Target, thioredoxin from Eubacteriales: MISVITGETFENEVIKSKEPVLVDFFATWCGPCKMVGPVLEKLSDDYSGKVKFTKLDIDKAEQLAIKHNVFSVPSMLIFKNGEEVGRIVGALPPTEISKKIDELI

Starting minibinder: DEVDEEIDIEVGDDDGYPQYMIYILYLPDGRRYRFNIRRRRSLNGDEEEDEDERLLRQIEAANRRRDYEEAHRLFEELLARKRQ

Predicted starting complex, target first:
Amino acid sequence: MISVITGETFENEVIKSKEPVLVDFFATWCGPCKMVGPVLEKLSDDYSGKVKFTKLDIDKAEQLAIKHNVFSVPSMLIFKNGEEVGRIVGALPPTEISKKIDELI
Amino acid sequence: DEVDEEIDIEVGDDDGYPQYMIYILYLPDGRRYRFNIRRRRSLNGDEEEDEDERLLRQIEAANRRRDYEEAHRLFEELLARKRQ
């Protein structure tokens, strides 16, 4: 299950996390985001204990999204030790998403 | 619930994996536009794909600089190319 984070919880849930974190920056009006949501839910089970999956609504944390240069949705940013190590932009098939995750962790 | 404008922009050729996304352009006056983009990357690196991809990369770079006037100008250039 993917936990929803906010601008208020981002620091503790993402930056201070001891394990790698994937953050799905999404919007409720975003069709491609709805396509990738179920894919990420399944992948979160596959990466249990390896990568923490979260999601963030850009309309509820717009300045945070801008700070992290999120100018398209969906954008899946991957953090290690509080630093972005890569991102996956746009809706992609599950195998392409998992390949990118494996390259970055 | 709907994007402000649904413009379908294909970047790249058909032999790559599609990336479906909605771009957000912030305007200097505080408004924003949202556009559908279907982005494909050529395995061969075709020159014509490179032109559209260069424009998209330039838009992305302008956004990172917070140069929203330039990002908007470049996006209009991309639209003009796709409407030819």

All structures and binding outcomes described here were predicted by computation, and none was measured.

## Variant 1: R66A

R66, in a binder loop, packed against the target's I66 and hydrogen-bonded to both that residue's backbone and the target's N69. The binder with R66A was predicted to underperform the template, which at this point was the starting design. The variant could not be placed on the target with confidence, so its contacts were unknown. Alanine has neither arginine's reach nor its side-chain hydrogen-bond donors, which suggested that the two bonds helped to anchor the binder.

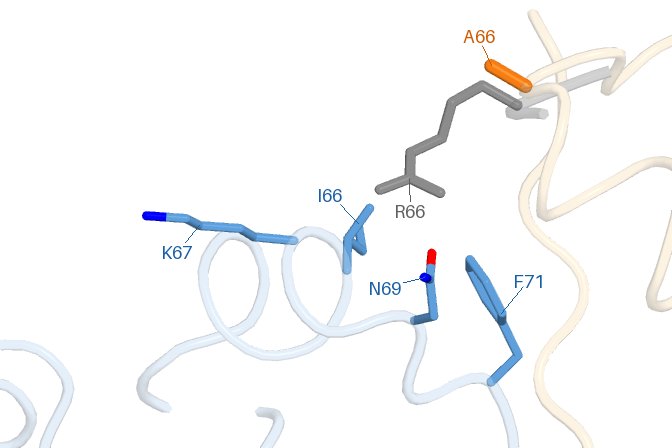
R66A near the target's I66, K67, N69 and F71, with the old side chain in gray, the new one in orange and target residues in blue. Each close-up shows one of several predicted models, with close polar atoms joined by dashes; the text counts only contacts that most of the models share.

## Variant 2: R66D

R66D replaced the same binder arginine, with its bonds to the target's I66 and N69, by a short acidic residue. Predicted binding was far worse than the template's, and the substitution was dropped. Again, no reliable binding geometry emerged. Aspartate cannot stand in as a donor, and its negative charge may have been unwelcome near the backbone oxygen that presumably accepted a bond from arginine.

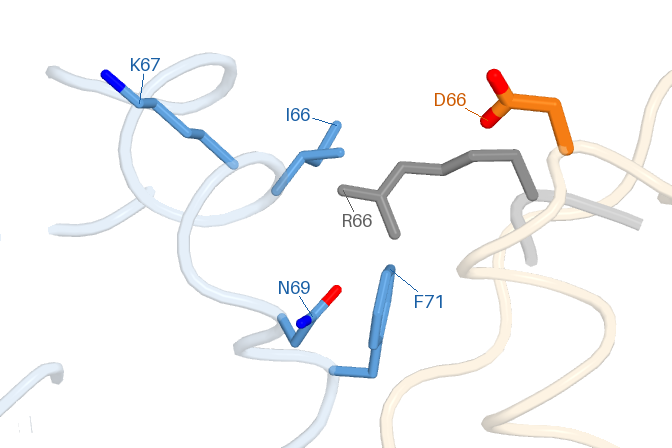
R66D, laid onto the earlier design's pose, near the target's I66, K67, N69 and F71.

## Variant 3: R32L+Y68F

Two substitutions were made in the binder, R32L+Y68F. R32, on the third strand, formed salt bridges with the target's D59 and E62, while Y68, in the second helix, only grazed the target's I66 and F71. The predicted result was a decline in binding, so neither was kept.

L32 made only faint contact with E62, and F68 with I66, although the binder's I24 gained packing on the target's V73. Leaving two acidic residues without their positive partner seemed the likelier cost, but the substitutions were not tested separately.

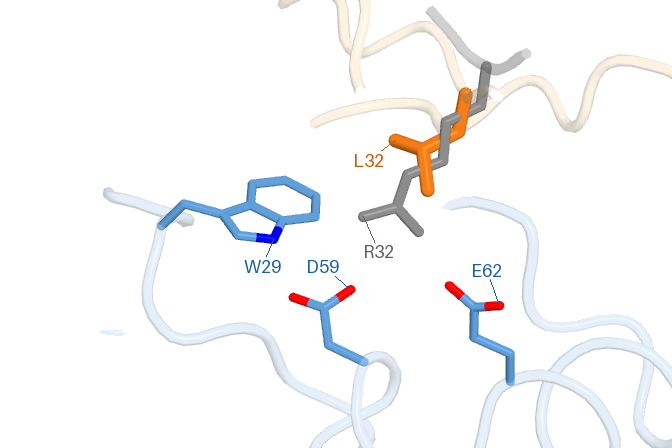
R32L beside the target's W29, D59 and E62.

## Variant 4: D1N+R66N

The binder's N-terminal D1 had no consistent contact with the target, whereas its R66 held the target's I66 and N69. With D1N+R66N, the binder was expected to bind less well than the template, which stayed in place. Its position on the target was too uncertain for contacts to be read. Asparagine can donate hydrogen bonds but is much shorter than arginine, so lost reach at position 66 was a plausible cause, though a contribution from D1N could not be excluded.

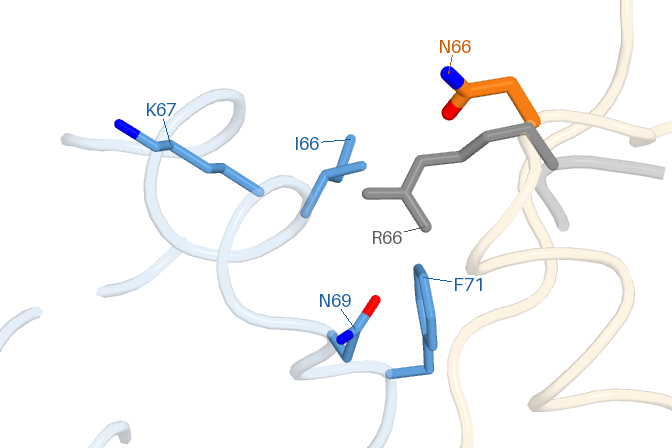
R66N near the target's I66, K67, N69 and F71.

## Variant 5: P18V

P18 sat in the binder's second strand, which ran along the target, and it lightly brushed the target's A91 and L92. Modelled binding with P18V was better than the template's, and this variant became the new template.

V18 itself made only marginal contact with A91. Elsewhere, the binder's Y20 gained packing on the target's M35, and the binder's R64 came close to the like-charged R87 of the target. The benefit was probably indirect: proline lacks a backbone NH and fits poorly in a regular strand, whereas the β-branched valine favors one. It may have steadied the segment that presented the neighboring residues to the target.

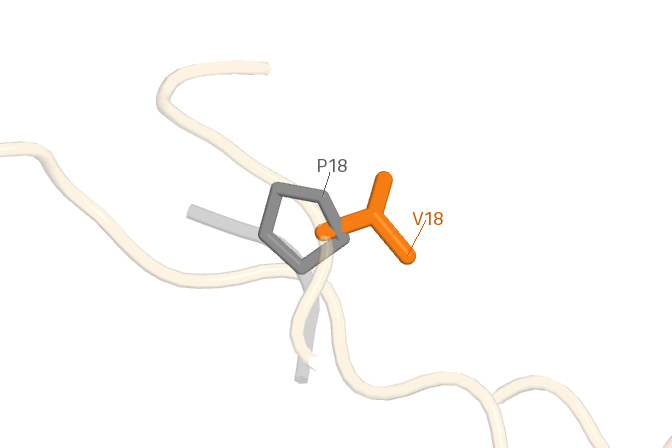
P18V, with no target residue close enough to be drawn.

## Variant 6: Q19R+Y23W

Q19R+Y23W altered two more positions in the binder's second strand. Q19 hydrogen-bonded to the backbone of the target's V89 and packed on its L92, and Y23 rested against the target's S72. Binding was predicted to decline, and the template was retained.

R19 still packed on L92 and W23 on S72, but the bond to V89 was gone, as was the contact between the binder's Y20 and the target's M35. Glutamine's amide may have fitted that backbone site better than the longer, charged arginine, or tryptophan's bulk may have shifted the strand. The pair did not distinguish these explanations.

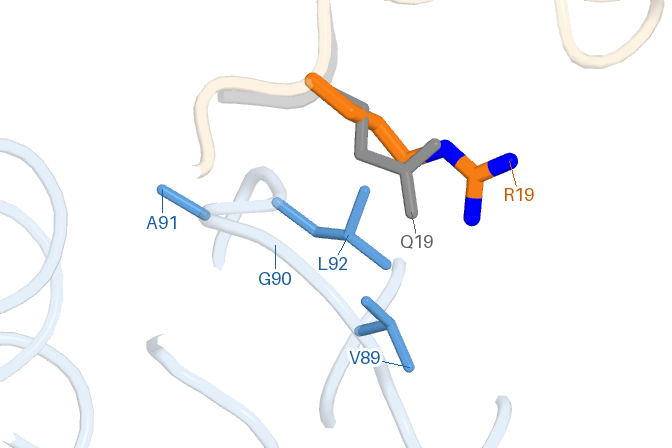
Q19R beside the target's V89, G90, A91 and L92.

## Variant 7: R32I+R66K

R32I+R66K replaced two binder arginines, the one paired with the target's D59 and E62 and the one bonded to its I66 backbone and N69. This binder fell short of the template in the prediction and was set aside.

I32 had no lasting target contact, K66 only skimmed I66 and N69, and the binder's Y26 lost its hydrogen bond to the target's E62. Lysine preserved the charge at position 66 without reproducing the bonds, which suggested that arginine's broad guanidinium group was needed to span the two partners. With both sites disrupted, the decline could not be assigned to either alone.

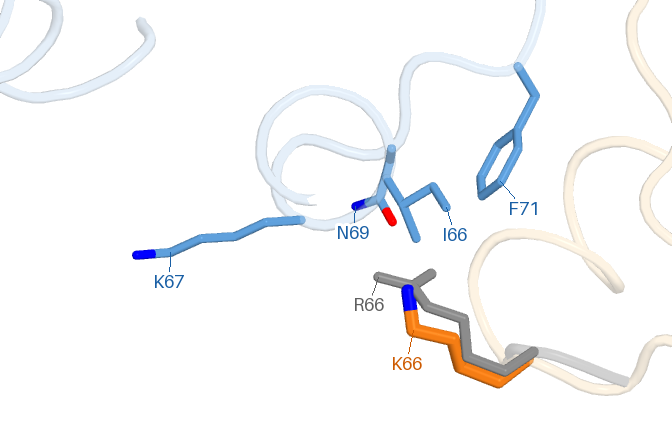
R66K near the target's I66, K67, N69 and F71.

## Variant 8: I22V+R34E

The binder's I22 packed on the target's W29, C30 and P32, at the thioredoxin active-site motif, and shared a backbone hydrogen bond with the target's V73. R34, on the binder's third strand, also lay against W29. Predicted binding for I22V+R34E was about equal to the template's, and the pair was not carried forward.

V22 kept all of isoleucine's contacts, and E34 still packed on W29. Valine offered similar branched, nonpolar chemistry. The apparent tolerance of a charge reversal at position 34 suggested that the tryptophan mainly needed the side chain's carbon stem to lean on.

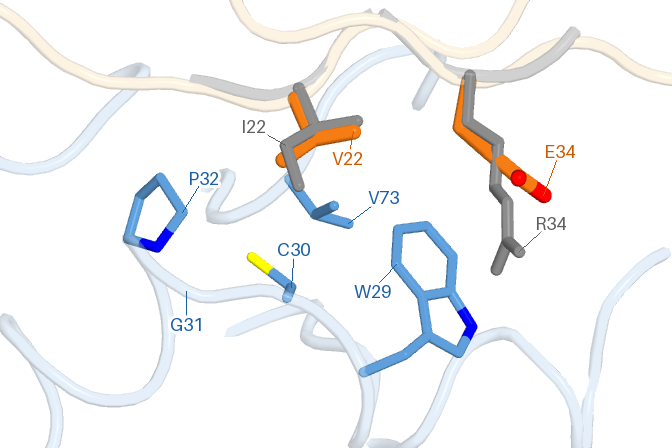
I22V+R34E at the target's W29, C30, G31, P32 and V73.

## Variant 9: N63Q

N63, in the binder's first helix, packed against the target's F71. It was lengthened by one methylene group in N63Q. The computed outcome was an improvement in binding, and the substitution joined P18V in the template.

Q63 packed on the same ring, while the binder's Y23 lost its packing on the target's S72. No added contact accounted for the gain. Glutamine may have lain more comfortably across F71 while keeping a polar tip, and it is generally better suited to a helix than asparagine.

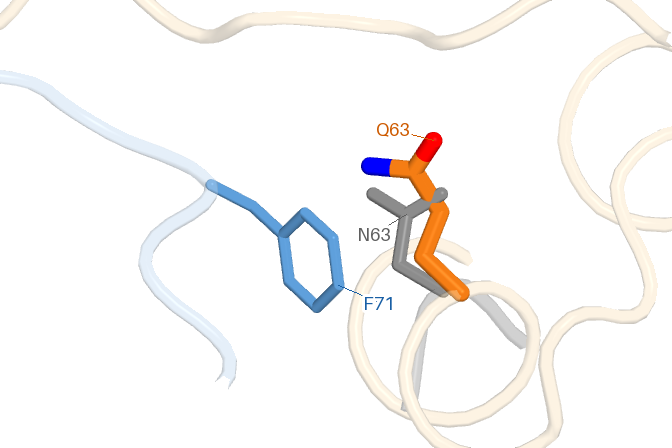
N63Q beside the target's F71.

## Variant 10: Q63I

Q63I put a branched hydrophobic residue where the binder's glutamine met the target's F71. The variant was predicted to bind more weakly than the template, so Q63 stayed.

I63 still packed on F71, and the binder's Y23 regained the target's S72. However, the binder's I24 and Y26 both lost their packing on F71, and its R64 lost the target's N69. Branching close to the backbone may have made isoleucine an awkward fit that displaced its neighbors. Greater hydrophobicity beside an aromatic ring was evidently not enough.

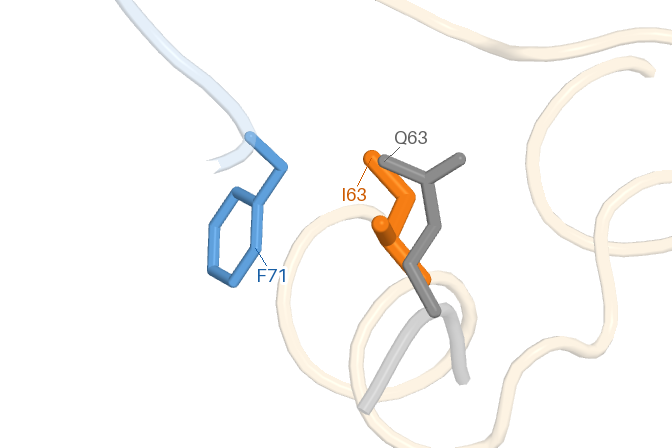
Q63I beside the target's F71.

## Variant 11: Y20N

The binder's Y20 packed on the target's P32 and M35 and made a backbone-to-backbone hydrogen bond with its A91. With Y20N, modelled binding was roughly level with that of the template, which remained unchanged.

N20 kept the P32 contact and the backbone bond but no longer packed on M35. The binder's M21 gained packing on the target's G90, and its I24 lost packing on the target's F71. Position 20 appeared to contribute more through strand pairing than through its aromatic ring, so the M35 contact was unlikely to explain the earlier gain from P18V.

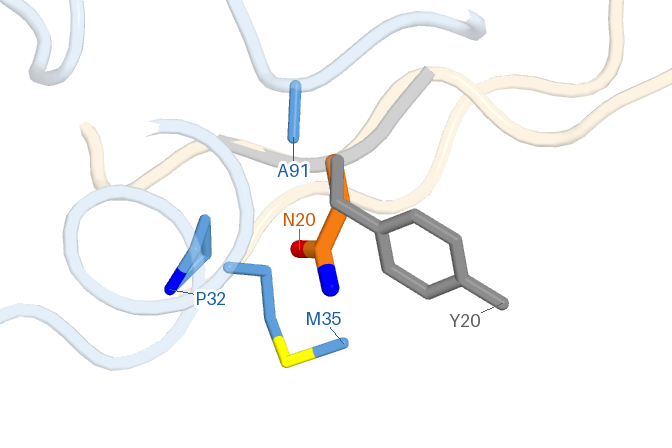
Y20N beside the target's P32, M35 and A91.

## Variant 12: Q63A+Y68V

Q63A+Y68V shortened two helical side chains of the binder. Q63 had packed on the target's F71, and Y68 had just reached its I66. The prediction showed a drop in binding, and both substitutions were discarded.

A63 still contacted F71, but V68 had no regular partner on the target. The binder's Y23 regained the target's S72, while three packing contacts from binder to target disappeared: M21 to S72, I24 to F71, and Y26 to I66. The smaller side chains may have left this edge of the interface poorly supported, though their separate shares were unknown.

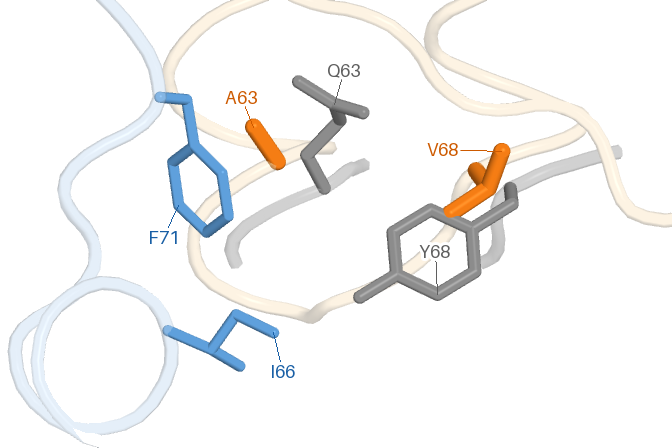
Q63A+Y68V near the target's I66 and F71.

## Variant 13: R66Y

R66Y placed an aromatic residue at the binder position that hydrogen-bonded to the target's I66 backbone and N69. It was predicted to underperform the template and was not adopted. Y66 made neither bond and only brushed I66. A rigid ring with a single hydroxyl apparently could not replace a flexible chain ending in several donors, consistent with the other substitutions tried here.

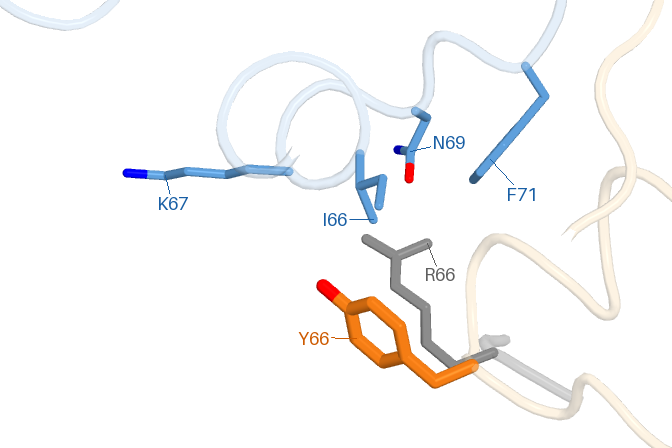
R66Y near the target's I66, K67, N69 and F71.

## Variant 14: D1F

D1F exchanged the binder's acidic first residue, which had no steady partner on the target, for an aromatic one. Computed binding was about the same as the template's, so it was not kept. F1 found no partner either. The terminus seemed too far removed from the interface for added hydrophobic surface to be useful.

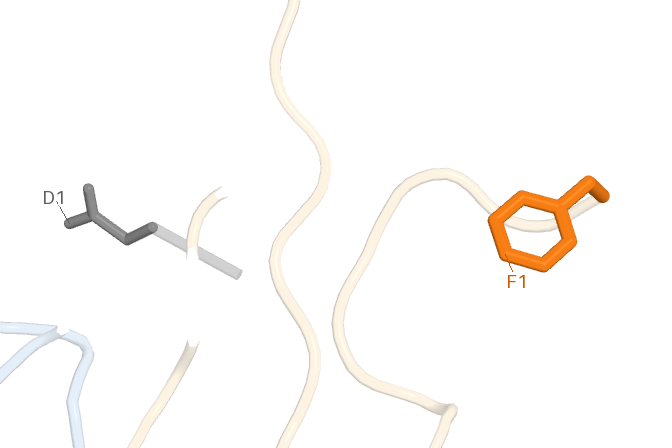
D1F, with the old binder laid onto the new pose and no target residue close enough to be drawn.

## Variant 15: D1N+Y23M

The binder received D1N+Y23M. D1 remained free of the target, while Y23, in this template, packed on the target's F71. The predicted outcome was stronger binding, and both substitutions entered the template.

N1 made no stable contact, and M23 touched the target's F71 and S72 only lightly. The binder's M21 lost packing on the target's V89, and its I24 lost packing on F71, so the contacts did not explain the gain. A slimmer, flexible methionine may have let the strand settle more easily. The neutral result for D1F made position 23 the likelier source, but neither substitution was tested alone.

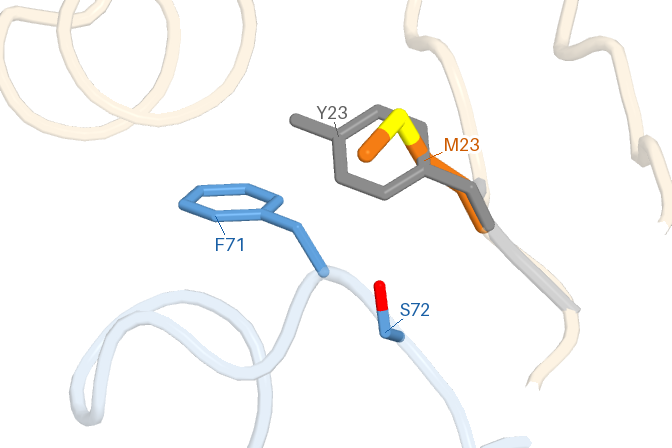
Y23M beside the target's F71 and S72.

## Variant 16: I22V

I22V was tried alone, at the binder residue that packed on the target's W29, C30 and P32 and paired with its V73 backbone. The variant was predicted to roughly match the template, and isoleucine was retained. V22 lost the C30 contact but kept the others. As in variant 8, a slightly smaller branched side chain seemed sufficient to cover this nonpolar patch.

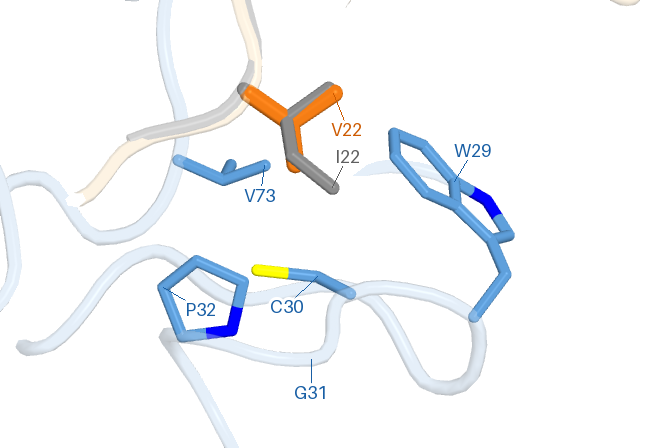
I22V at the target's W29, C30, G31, P32 and V73.

## The resulting design

The best design was variant 15, carrying D1N+P18V+Y23M+N63Q. It was predicted to bind far better than the starting design, with a confidently modelled interface.

Final sequence: NEVDEEIDIEVGDDDGYVQYMIMILYLPDGRRYRFNIRRRRSLNGDEEEDEDERLLRQIEAAQRRRDYEEAHRLFEELLARKRQ

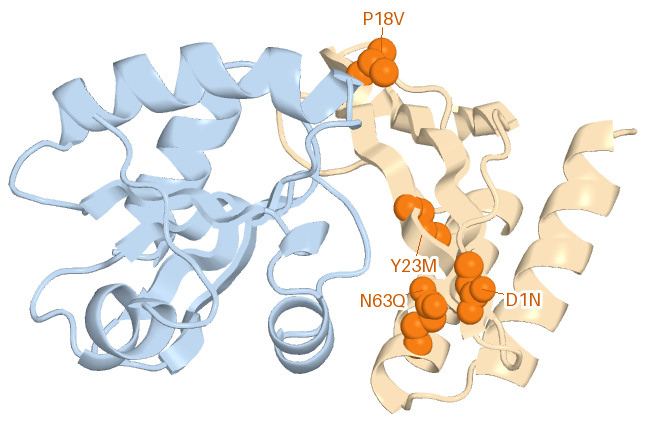
The whole final complex, with the target in pale blue, the binder in pale orange and the side chains that differ from the start as orange spheres.

## What the predictions favored for this target

The predictions favored a binder strand paired with the target's backbone, with binder positions 20, 22 and 24 bonding to A91, V73 and F71 respectively. Valine was preferred to proline at position 18. Position 22 accepted isoleucine or valine against the target's W29 and P32, and position 20 did not require a ring. The binder's Q19 added a bond to the target's V89 backbone, and methionine at 23 was part of an improved pair. The binder's Y17, on the target's P93 and E96, and its I24 and Y26 were never varied.

Beside the strand, the models favored specific polar side chains. The binder's R66 bridged the target's I66 backbone and N69, and every variant that replaced it fared worse, most severely with aspartate. The binder's R32 paired with the target's D59 and E62, with Y26 also bonding to E62. Both variants with a hydrophobic residue at 32 declined, although each carried a second substitution. Against the target's F71, glutamine at binder position 63 was preferred to asparagine and isoleucine.

The changes to avoid were therefore replacing R66, leaving the target's acidic pair without a positive partner, and adding hydrophobic residues at the expense of polar contacts. The predicted gains came without obvious new contacts from the substituted residues, which suggested that a well-seated strand and helix mattered more here than extra bulk.